The target is a winged helix-turn-helix protein from Piscibacillus.

Target sequence: MPCGKNQTTLSPSQIQLFLAVINQHKTFNDIRLGVNLPVFKVRSALRELQQADYIQIKDDDYYLTEKGRHSLSN

Starting antibody Fv, with heavy chain (HC) and light chain (LC) each numbered sequentially: VH: EVQLVESGGGLVQPGRSLRLSCAASGFISSNDSMHWVRQVPGKGLEWVSGIQQALDDIGYVKSVKGRFTISRDNAKNSLYLQMNSLRAEDTALYYCVKYSYDIFTGRLSDSWGQGTLVTVSS VL: DIQMTQSPSTLSASVGDRVTITCRASQSDSFLLAWYQQKPGKAPKFLIYKAGKLQRGTPSRFSGSGDGTEFSLTISSLQPDDFATYYCLERVGVDYTFGQGTKVEIK

In silico complex, binder last:
């Protein structure tokens, strides 16, 4: 079964890092610090994760979806 | 608590190559970034190169691009800097540095080795 | 292309003085700014991260502040142990940029 909607360019290890950080932190700045990447790369990755239904955005904060939580627990 | 030990420095002529190694004595996460920072004796710190393999992120200071290559061997818990086409201005003490972000506490931390001296002279 | 401008280059002060070192960043990402202390013959020591948070073991006489691209490190009452060179650092991904350093000399 493919992970996400077949649109992510992130590797499985990259996805796991982002999901682990988002599981602990909600704001863009805390997430950026946790993954230690330039702003444009973080924004691109978060957009891909949202489009693949791993995360959702509410009031500028980032949260795991059910799919995101399940993928991280695996 | 990670100890970093650099090696491979020495005296070489301009145009020659050296390979620096940095051995770690504790756990290095694939998410940690590793760096080389150099310092000419009596002068300031200059970042040279960094690598974060989990994110396929590698960087170099402009003056070494195309001449230096950073790499990591997770099985040997080691960081390397291949330095080709060495110049007199590459003379410096080279530090190995580990940078970590603790996702649970939000704290940043680092570890520095003692440095290995590279002298490029005729 | 990150640039860090640090001032002054050298600062002479007496024990007990309030000392302030400034750093100007070319980017407005103050969240990642750090300060390091280096004594002769030793590796740099991490003092402050996120512009103003004290690293574990940093004495409380050290403080950091900043807004946008202007940052400062302050030692509220200089001690003999504070004779050192101080560097600011900006991180963007794996790319580091150090300031040129400030040598604090005890009068």
């Amino acid at each position: 079964m493919p992970c996400g909607k077949n649109q992510t360019t992130l590797s499985p290890s990259q996805i796991q890092l982002f999901l682990a950080v988002i599981n602990q932190h909600k704001t863009f700045n805390d997430i950026r610090l946790g993954v230690n990447l330039p702003v444009f790369k973080v924004r691109s990755a978060l957009r891909e994760l949202q489009q693949a239904d791993y995360i959702q955005i509410k009031d500028d904060d980032y949260y795991l979806t059910e799919k995101g939580r399940h993928s991280l627990s695996n | 608590e990670v100890q970093l030990v650099e090696s491979g420095g020495g005296l070489v002529q301009p145009g020659r190559s050296l390979r620096l190694s940095c051995a770690a004595s504790g756990f290095i996460s694939s998410n940690d970034s590793m760096h080389w920072v150099r310092q000419v004796p009596g002068k300031g710190l200059e970042w040279v190169s960094g690598i974060q393999q989990a994110l396929d992120d590698i960087g170099y200071v402009k003056s070494v691009k195309g001449r230096f290559t950073i790499s990591r061997d997770n099985a040997k818990n080691s960081l390397y800097l291949q330095m080709n086409s060495l110049r007199a201005e590459d003379t410096a003490l080279y530090y190995c540095v580990k940078y970590s972000y603790d996702i649970f506490t939000g704290r940043l931390s680092d570890s520095w080795g003692q440095g290995t001296l590279v002298t490029v002279s005729s | 292309d990150i640039q860090m401008t640090q001032s002054p280059s050298t600062l002479s002060a007496s024990v007990g003085d309030r000392v302030t070192i400034t750093c100007r960043a070319s980017q407005s990402d103050s969240f990642l700014l750090a300060w390091y202390q280096q004594k002769p013959g030793k590796a740099p020591k991490f003092l402050i991260y996120k512009a103003g948070k004290l690293q574990r073991g940093t004495p409380s006489r050290f403080s950091g502040s900043g807004d946008g691209t202007e940052f400062s490190l302050t030692i509220s009452s200089l001690q003999p142990d504070d004779f050192a060179t101080y560097y600011c650092l900006e991180r963007v991904g794996v790319d580091y940029t150090f300031g040129q350093g400030t040598k604090v000399e005890i009068k």

All structures and binding changes described here are computed predictions, not laboratory measurements.

## HC L108V

The first mutant shortens HC L108, a CDR-H3 residue resting against target L33, to valine. Set against the starting design, it is predicted to bind tighter, and it becomes the incumbent. Valine keeps the L33 contact, while LC D29 gains a backbone hydrogen bond with target R32 and HC N31 leaves target L17. These shifts offer no clear explanation.

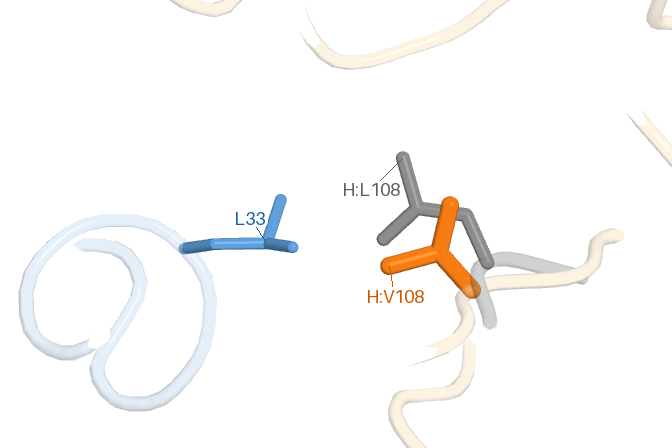
HC L108V beside target L33, with the old side chain gray, the new one orange and the target blue. Here and below, any dashes link polar atoms that lie close in one sampled model; only those that persist from model to model count as bonds in the text.

## HC A54L and D57E

In CDR-H2, HC A54 makes a backbone hydrogen bond with target S13, and HC D57 now only grazes target L37. In the prediction, A54L with D57E seems to help binding greatly, and both are kept. Leucine lies against target S13 and L17 and makes a backbone hydrogen bond with Q14. Glutamate meets target L37 and forms a salt bridge with K41. Nearby, HC L55 reaches target V35 and HC D56 bonds to target Q14. Added nonpolar burial and charge pairing could each contribute.

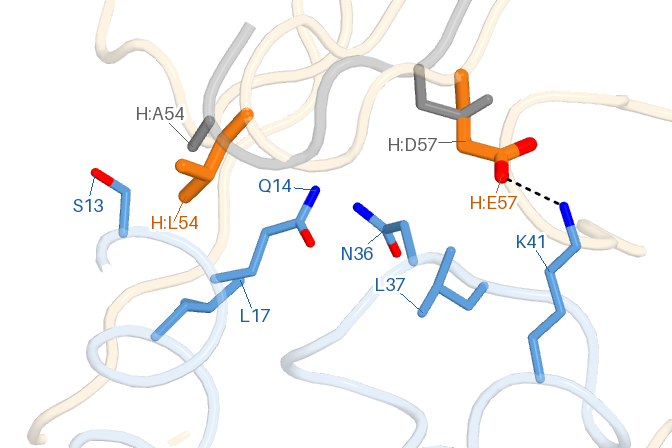
HC A54L and D57E with target S13, Q14, L17, N36, L37 and K41.

## HC Q52N and LC V92D

HC Q52 in CDR-H2 has no lasting target contact, while LC V92 in CDR-L3 leans on target P38. The model says Q52N with V92D strengthens the interface, and this mutant becomes the incumbent. Asparagine merely brushes target N36. Aspartate keeps P38 and accepts a hydrogen bond from the backbone of target V39. That bond is a plausible cause, though neither mutation is tested alone.

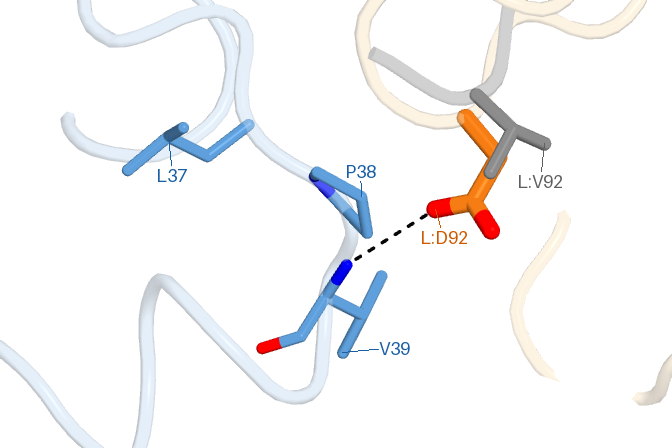
LC V92D with target L37, P38 and V39.

## HC Y101N and LC L32G

HC Y101 in CDR-H3 hydrogen-bonds to target H25 and covers L33 and G34; LC L32 in CDR-L1 sits against target R32 and L33. Changing them to asparagine and glycine brings a large loss of predicted affinity, so the incumbent stays. Asparagine bonds to the backbone of target L33, glycine hardly reaches the target, and HC V108 and LC Y49 both lose L33. The likely fault is the thinning of the nonpolar cover around that target leucine.

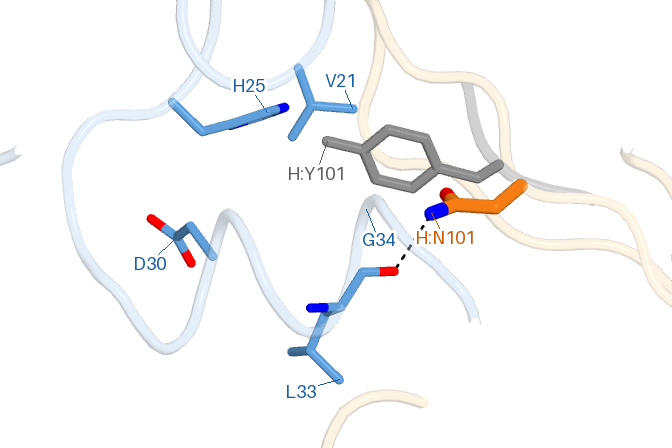
HC Y101N in the double mutant, with target V21, H25, D30, L33 and G34.

## HC Y101N alone

This mutant removes the same ring from target H25, L33 and G34 but retains LC L32. Compared with the incumbent, it is predicted to bind more weakly and is dropped. Asparagine touches target G34 and bonds to the L33 backbone, but its link to H25 is gone and HC I103 loses target Q24. A small amide apparently cannot replace the ring. The milder loss suggests that LC L32G adds its own harm in the preceding mutant.

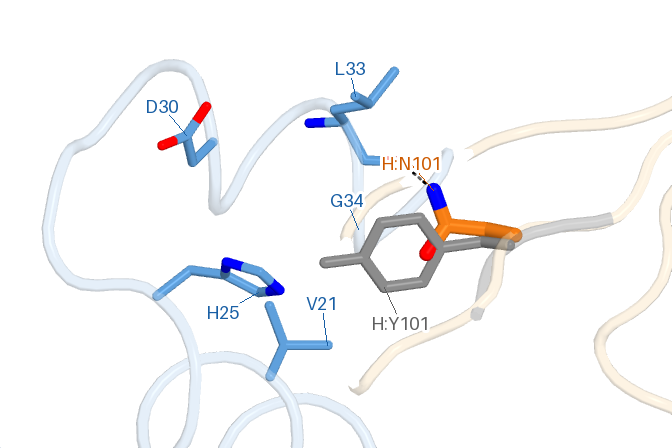
HC Y101N alone, with target V21, H25, D30, L33 and G34.

## HC D56Y and LC D92K

HC D56 in CDR-H2 hydrogen-bonds to target Q14, and LC D92 engages target P38 and the V39 backbone. Substituting tyrosine and lysine seems to hurt modelled binding, and neither is kept. Tyrosine only skims target S11 and Q14, and lysine only P38. Both hydrogen bonds disappear, and a lysine side chain cannot accept one from a backbone amide. Either loss could be responsible.

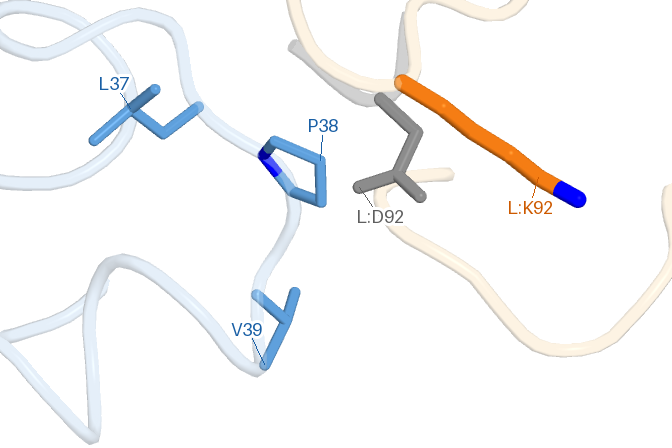
LC D92K with target L37, P38 and V39.

## HC Y101F and F104Y

In CDR-H3, HC Y101, bonded to target H25, loses its hydroxyl, while HC F104, lying on target Q24, gains one. According to the model, the interface is about as strong as before, and the incumbent stands. HC F101 covers target H25, L33 and G34, and HC Y104 stays on Q24. Unless the mutations offset each other, the ring at 101 matters more than its hydrogen bond.

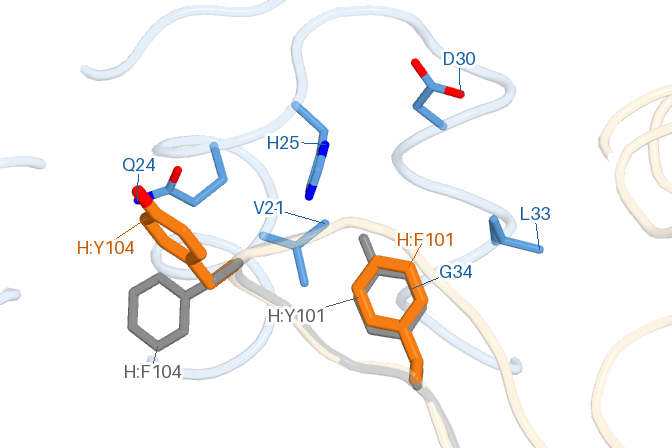
HC Y101F and F104Y with target V21, Q24, H25, D30, L33 and G34.

## HC L54A and LC V94Q

HC L54, which contacts target S13, Q14 and L17, reverts to alanine. LC V94 in CDR-L3, at the fringe of target N36, becomes glutamine. Predicted affinity falls sharply, and the mutant is set aside. Glutamine bonds to the N36 backbone, but alanine scarcely meets S13, and HC L55 loses target L17, V35 and N36. The leucine at 54 may help seat its neighbor, although this pair cannot establish that.

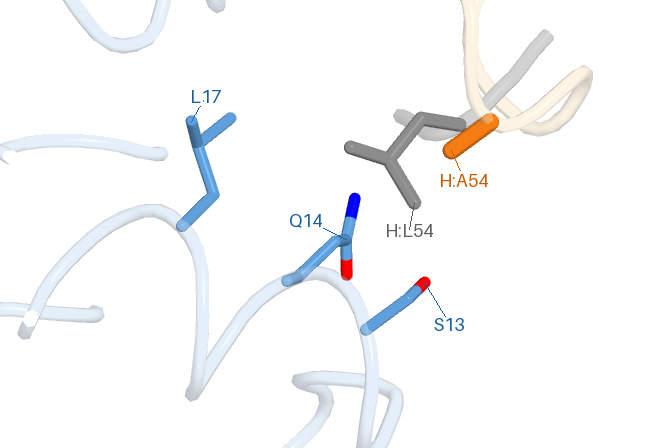
HC L54A with target S13, Q14 and L17.

## HC L54S

Here HC L54 alone changes, putting a small polar residue where leucine meets target S13, Q14 and L17. Relative to the incumbent, the mutant is expected to bind far more weakly and is discarded. Serine finds no stable partner, and HC L55 again loses target L17, V35 and N36. This isolates position 54, whose nonpolar bulk probably both covers L17 and holds the loop against the target.

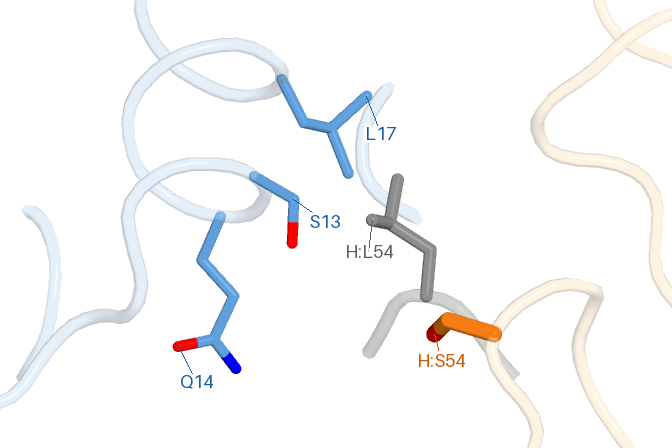
HC L54S with target S13, Q14 and L17.

## HC Y99L and LC F31L

HC Y99 in CDR-H3 lightly touches target L33 and N36, and LC F31 in CDR-L1 rests on target N29. Turning both into leucine seems not to matter for predicted binding, so the incumbent remains. HC L99 still brushes N36, LC L31 keeps N29, and LC R91 gains hydrogen bonds to target N36 and the L33 backbone. Neither ring appears essential, though the new bonds may mask a cost.

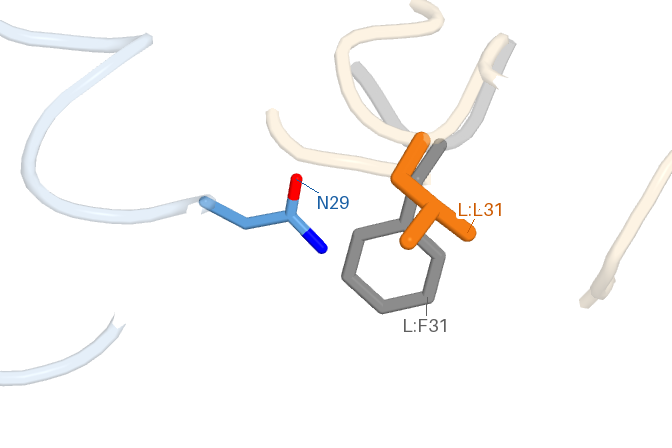
LC F31L beside target N29.

## HC S33T and N52E

Both positions face target N36: HC S33 in CDR-H1 hydrogen-bonds to it, and HC N52 grazes it. The model finds that S33T with N52E weakens the interface, and neither is carried forward. Both new residues make only glancing contact with N36. The serine's bond is lost, as are the contacts of HC N31, L55 and D56 with target L17, V35 and Q14, respectively. Larger side chains may crowd this spot, or the added charge may suit it poorly.

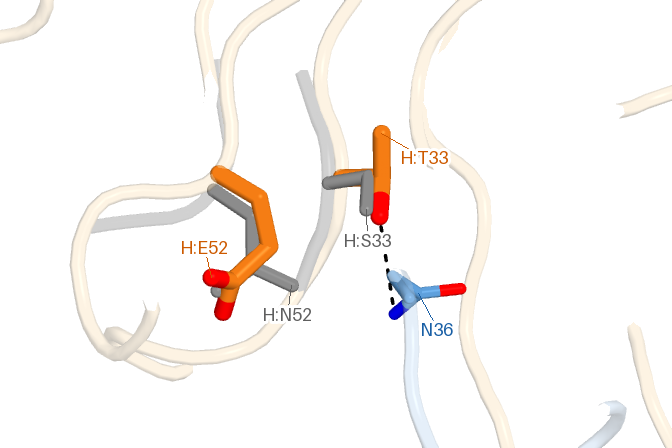
HC S33T and N52E beside target N36.

## HC E57T

HC E57 lies along target L37 and P38 and pairs with K41. Replacing it with threonine leaves predicted affinity about level, and the incumbent keeps glutamate. Threonine only skirts L37, the salt bridge is gone, and HC D56 loses its bond to target Q14. Both polar links thus look dispensable, perhaps because water competes for them. This also points toward HC A54L as the main source of the earlier joint gain.

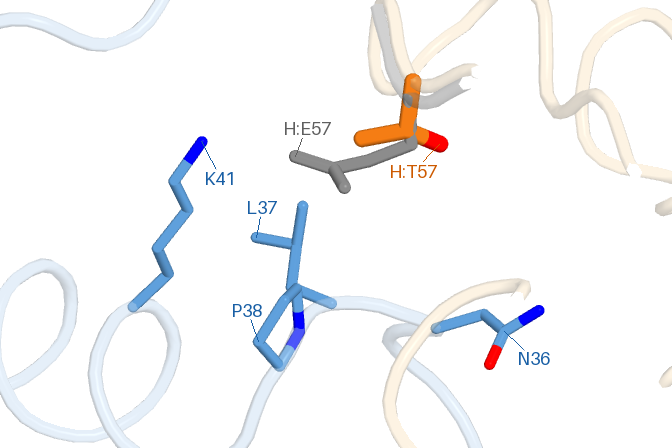
HC E57T with target N36, L37, P38 and K41.

## HC L55I and LC L32F

HC L55 nestles among target L17, V35, N36 and L37, while LC L32 contacts target R32 and L33. In the model, L55I with L32F greatly weakens the interface, and the incumbent holds. Isoleucine rests on only target Q14 and L37. Phenylalanine keeps R32 and L33, but LC G93 loses its backbone bond with target N36. Branching closer to the backbone may spoil the fit at 55, though the larger LC residue could share the blame.

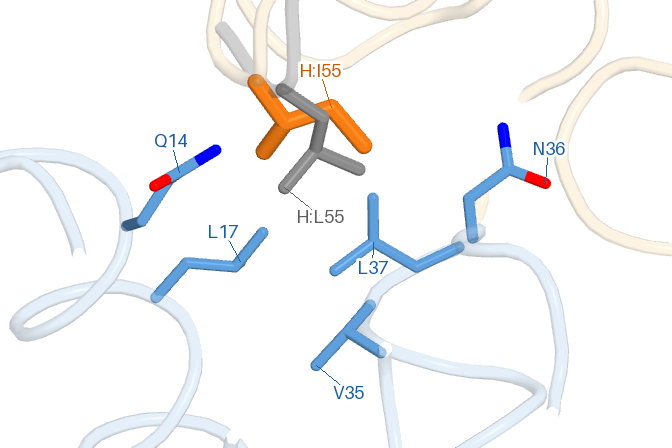
HC L55I with target Q14, L17, V35, N36 and L37.

## HC L54R and LC L32F

This mutant puts arginine where HC L54 meets target S13, Q14 and L17, and phenylalanine where LC L32 meets target R32 and L33. The loss of predicted affinity is large, and neither is adopted. Arginine only brushes the leucine's partners, phenylalanine retains just L33, and HC L55 loses target L17, V35 and N36. The resemblance to the alanine and serine mutants suggests that charged bulk cannot replace nonpolar bulk at 54, although LC L32F may contribute.

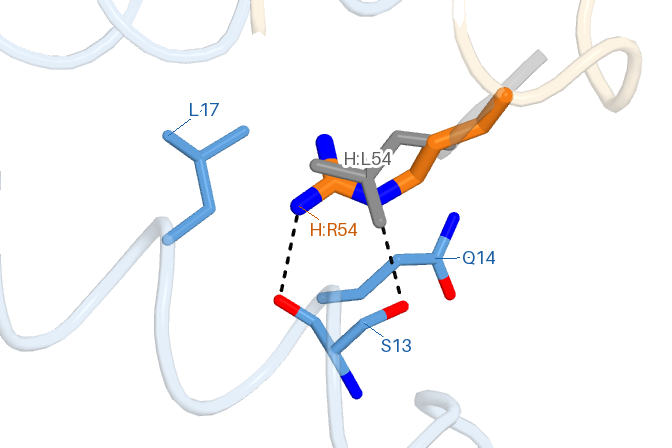
HC L54R with target S13, Q14 and L17.

## HC L55S

Serine replaces HC L55 in its niche among target L17, V35, N36 and L37. Next to the incumbent, the mutant is predicted to bind far more weakly and is not kept. Serine makes no lasting contact, HC N31 leaves target L17, and HC S33 and L54 lose their hydrogen bonds with target N36 and Q14. The leucine probably anchors this side of the interface.

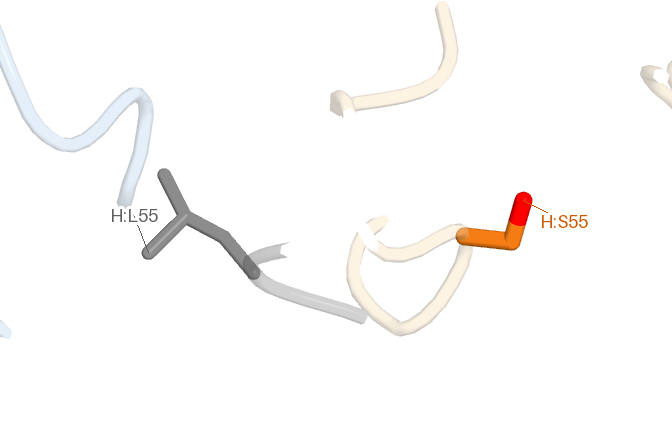
HC L55S, with the old binder laid onto the new pose and no target residue close enough to be drawn.

## The best design and what the target favors

The best design carries HC Q52N, A54L, D57E and L108V with LC V92D. It is predicted to bind far better than the start, and its interface is modelled with confidence.

Final sequence: VH: EVQLVESGGGLVQPGRSLRLSCAASGFISSNDSMHWVRQVPGKGLEWVSGINQLLDEIGYVKSVKGRFTISRDNAKNSLYLQMNSLRAEDTALYYCVKYSYDIFTGRVSDSWGQGTLVTVSS VL: DIQMTQSPSTLSASVGDRVTITCRASQSDSFLLAWYQQKPGKAPKFLIYKAGKLQRGTPSRFSGSGDGTEFSLTISSLQPDDFATYYCLERDGVDYTFGQGTKVEIK

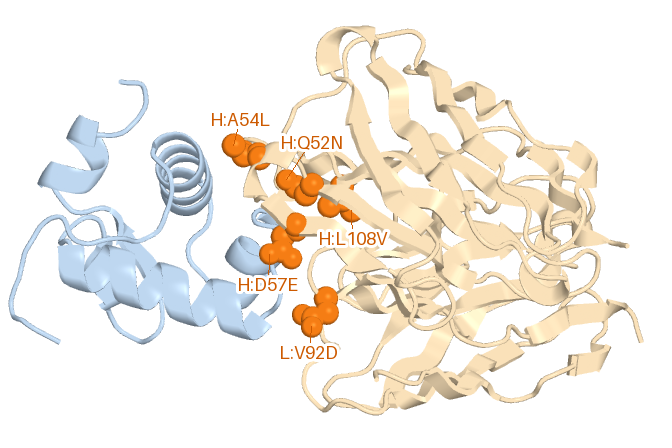
The final complex, with the target pale blue, the binder pale orange and side chains that differ from the start as orange spheres.

Above all, the predictions favor leucines at HC 54 and 55, covering target L17 and the V35 to L37 loop. They also favor an aromatic ring at HC 101 against target H25, L33 and G34, with leucine at LC 32 and valine at HC 108 around L33. On the weaker evidence of paired mutations, they prefer small polar residues at HC 33 and 52 near target N36, and an acceptor such as aspartate at LC 92 for the target V39 backbone.

The salt bridge from HC 57, the hydroxyl at HC 101 and the rings at HC 99 and LC 31 appear optional. The predictions argue against serine at HC 54 or 55, asparagine at HC 101 and probably glycine at LC 32. Alanine or arginine at HC 54, isoleucine at HC 55 and phenylalanine at LC 32 are also suspect, though never isolated. For this target, predicted affinity depends more on well-fitted nonpolar side chains than on extra polar bonds.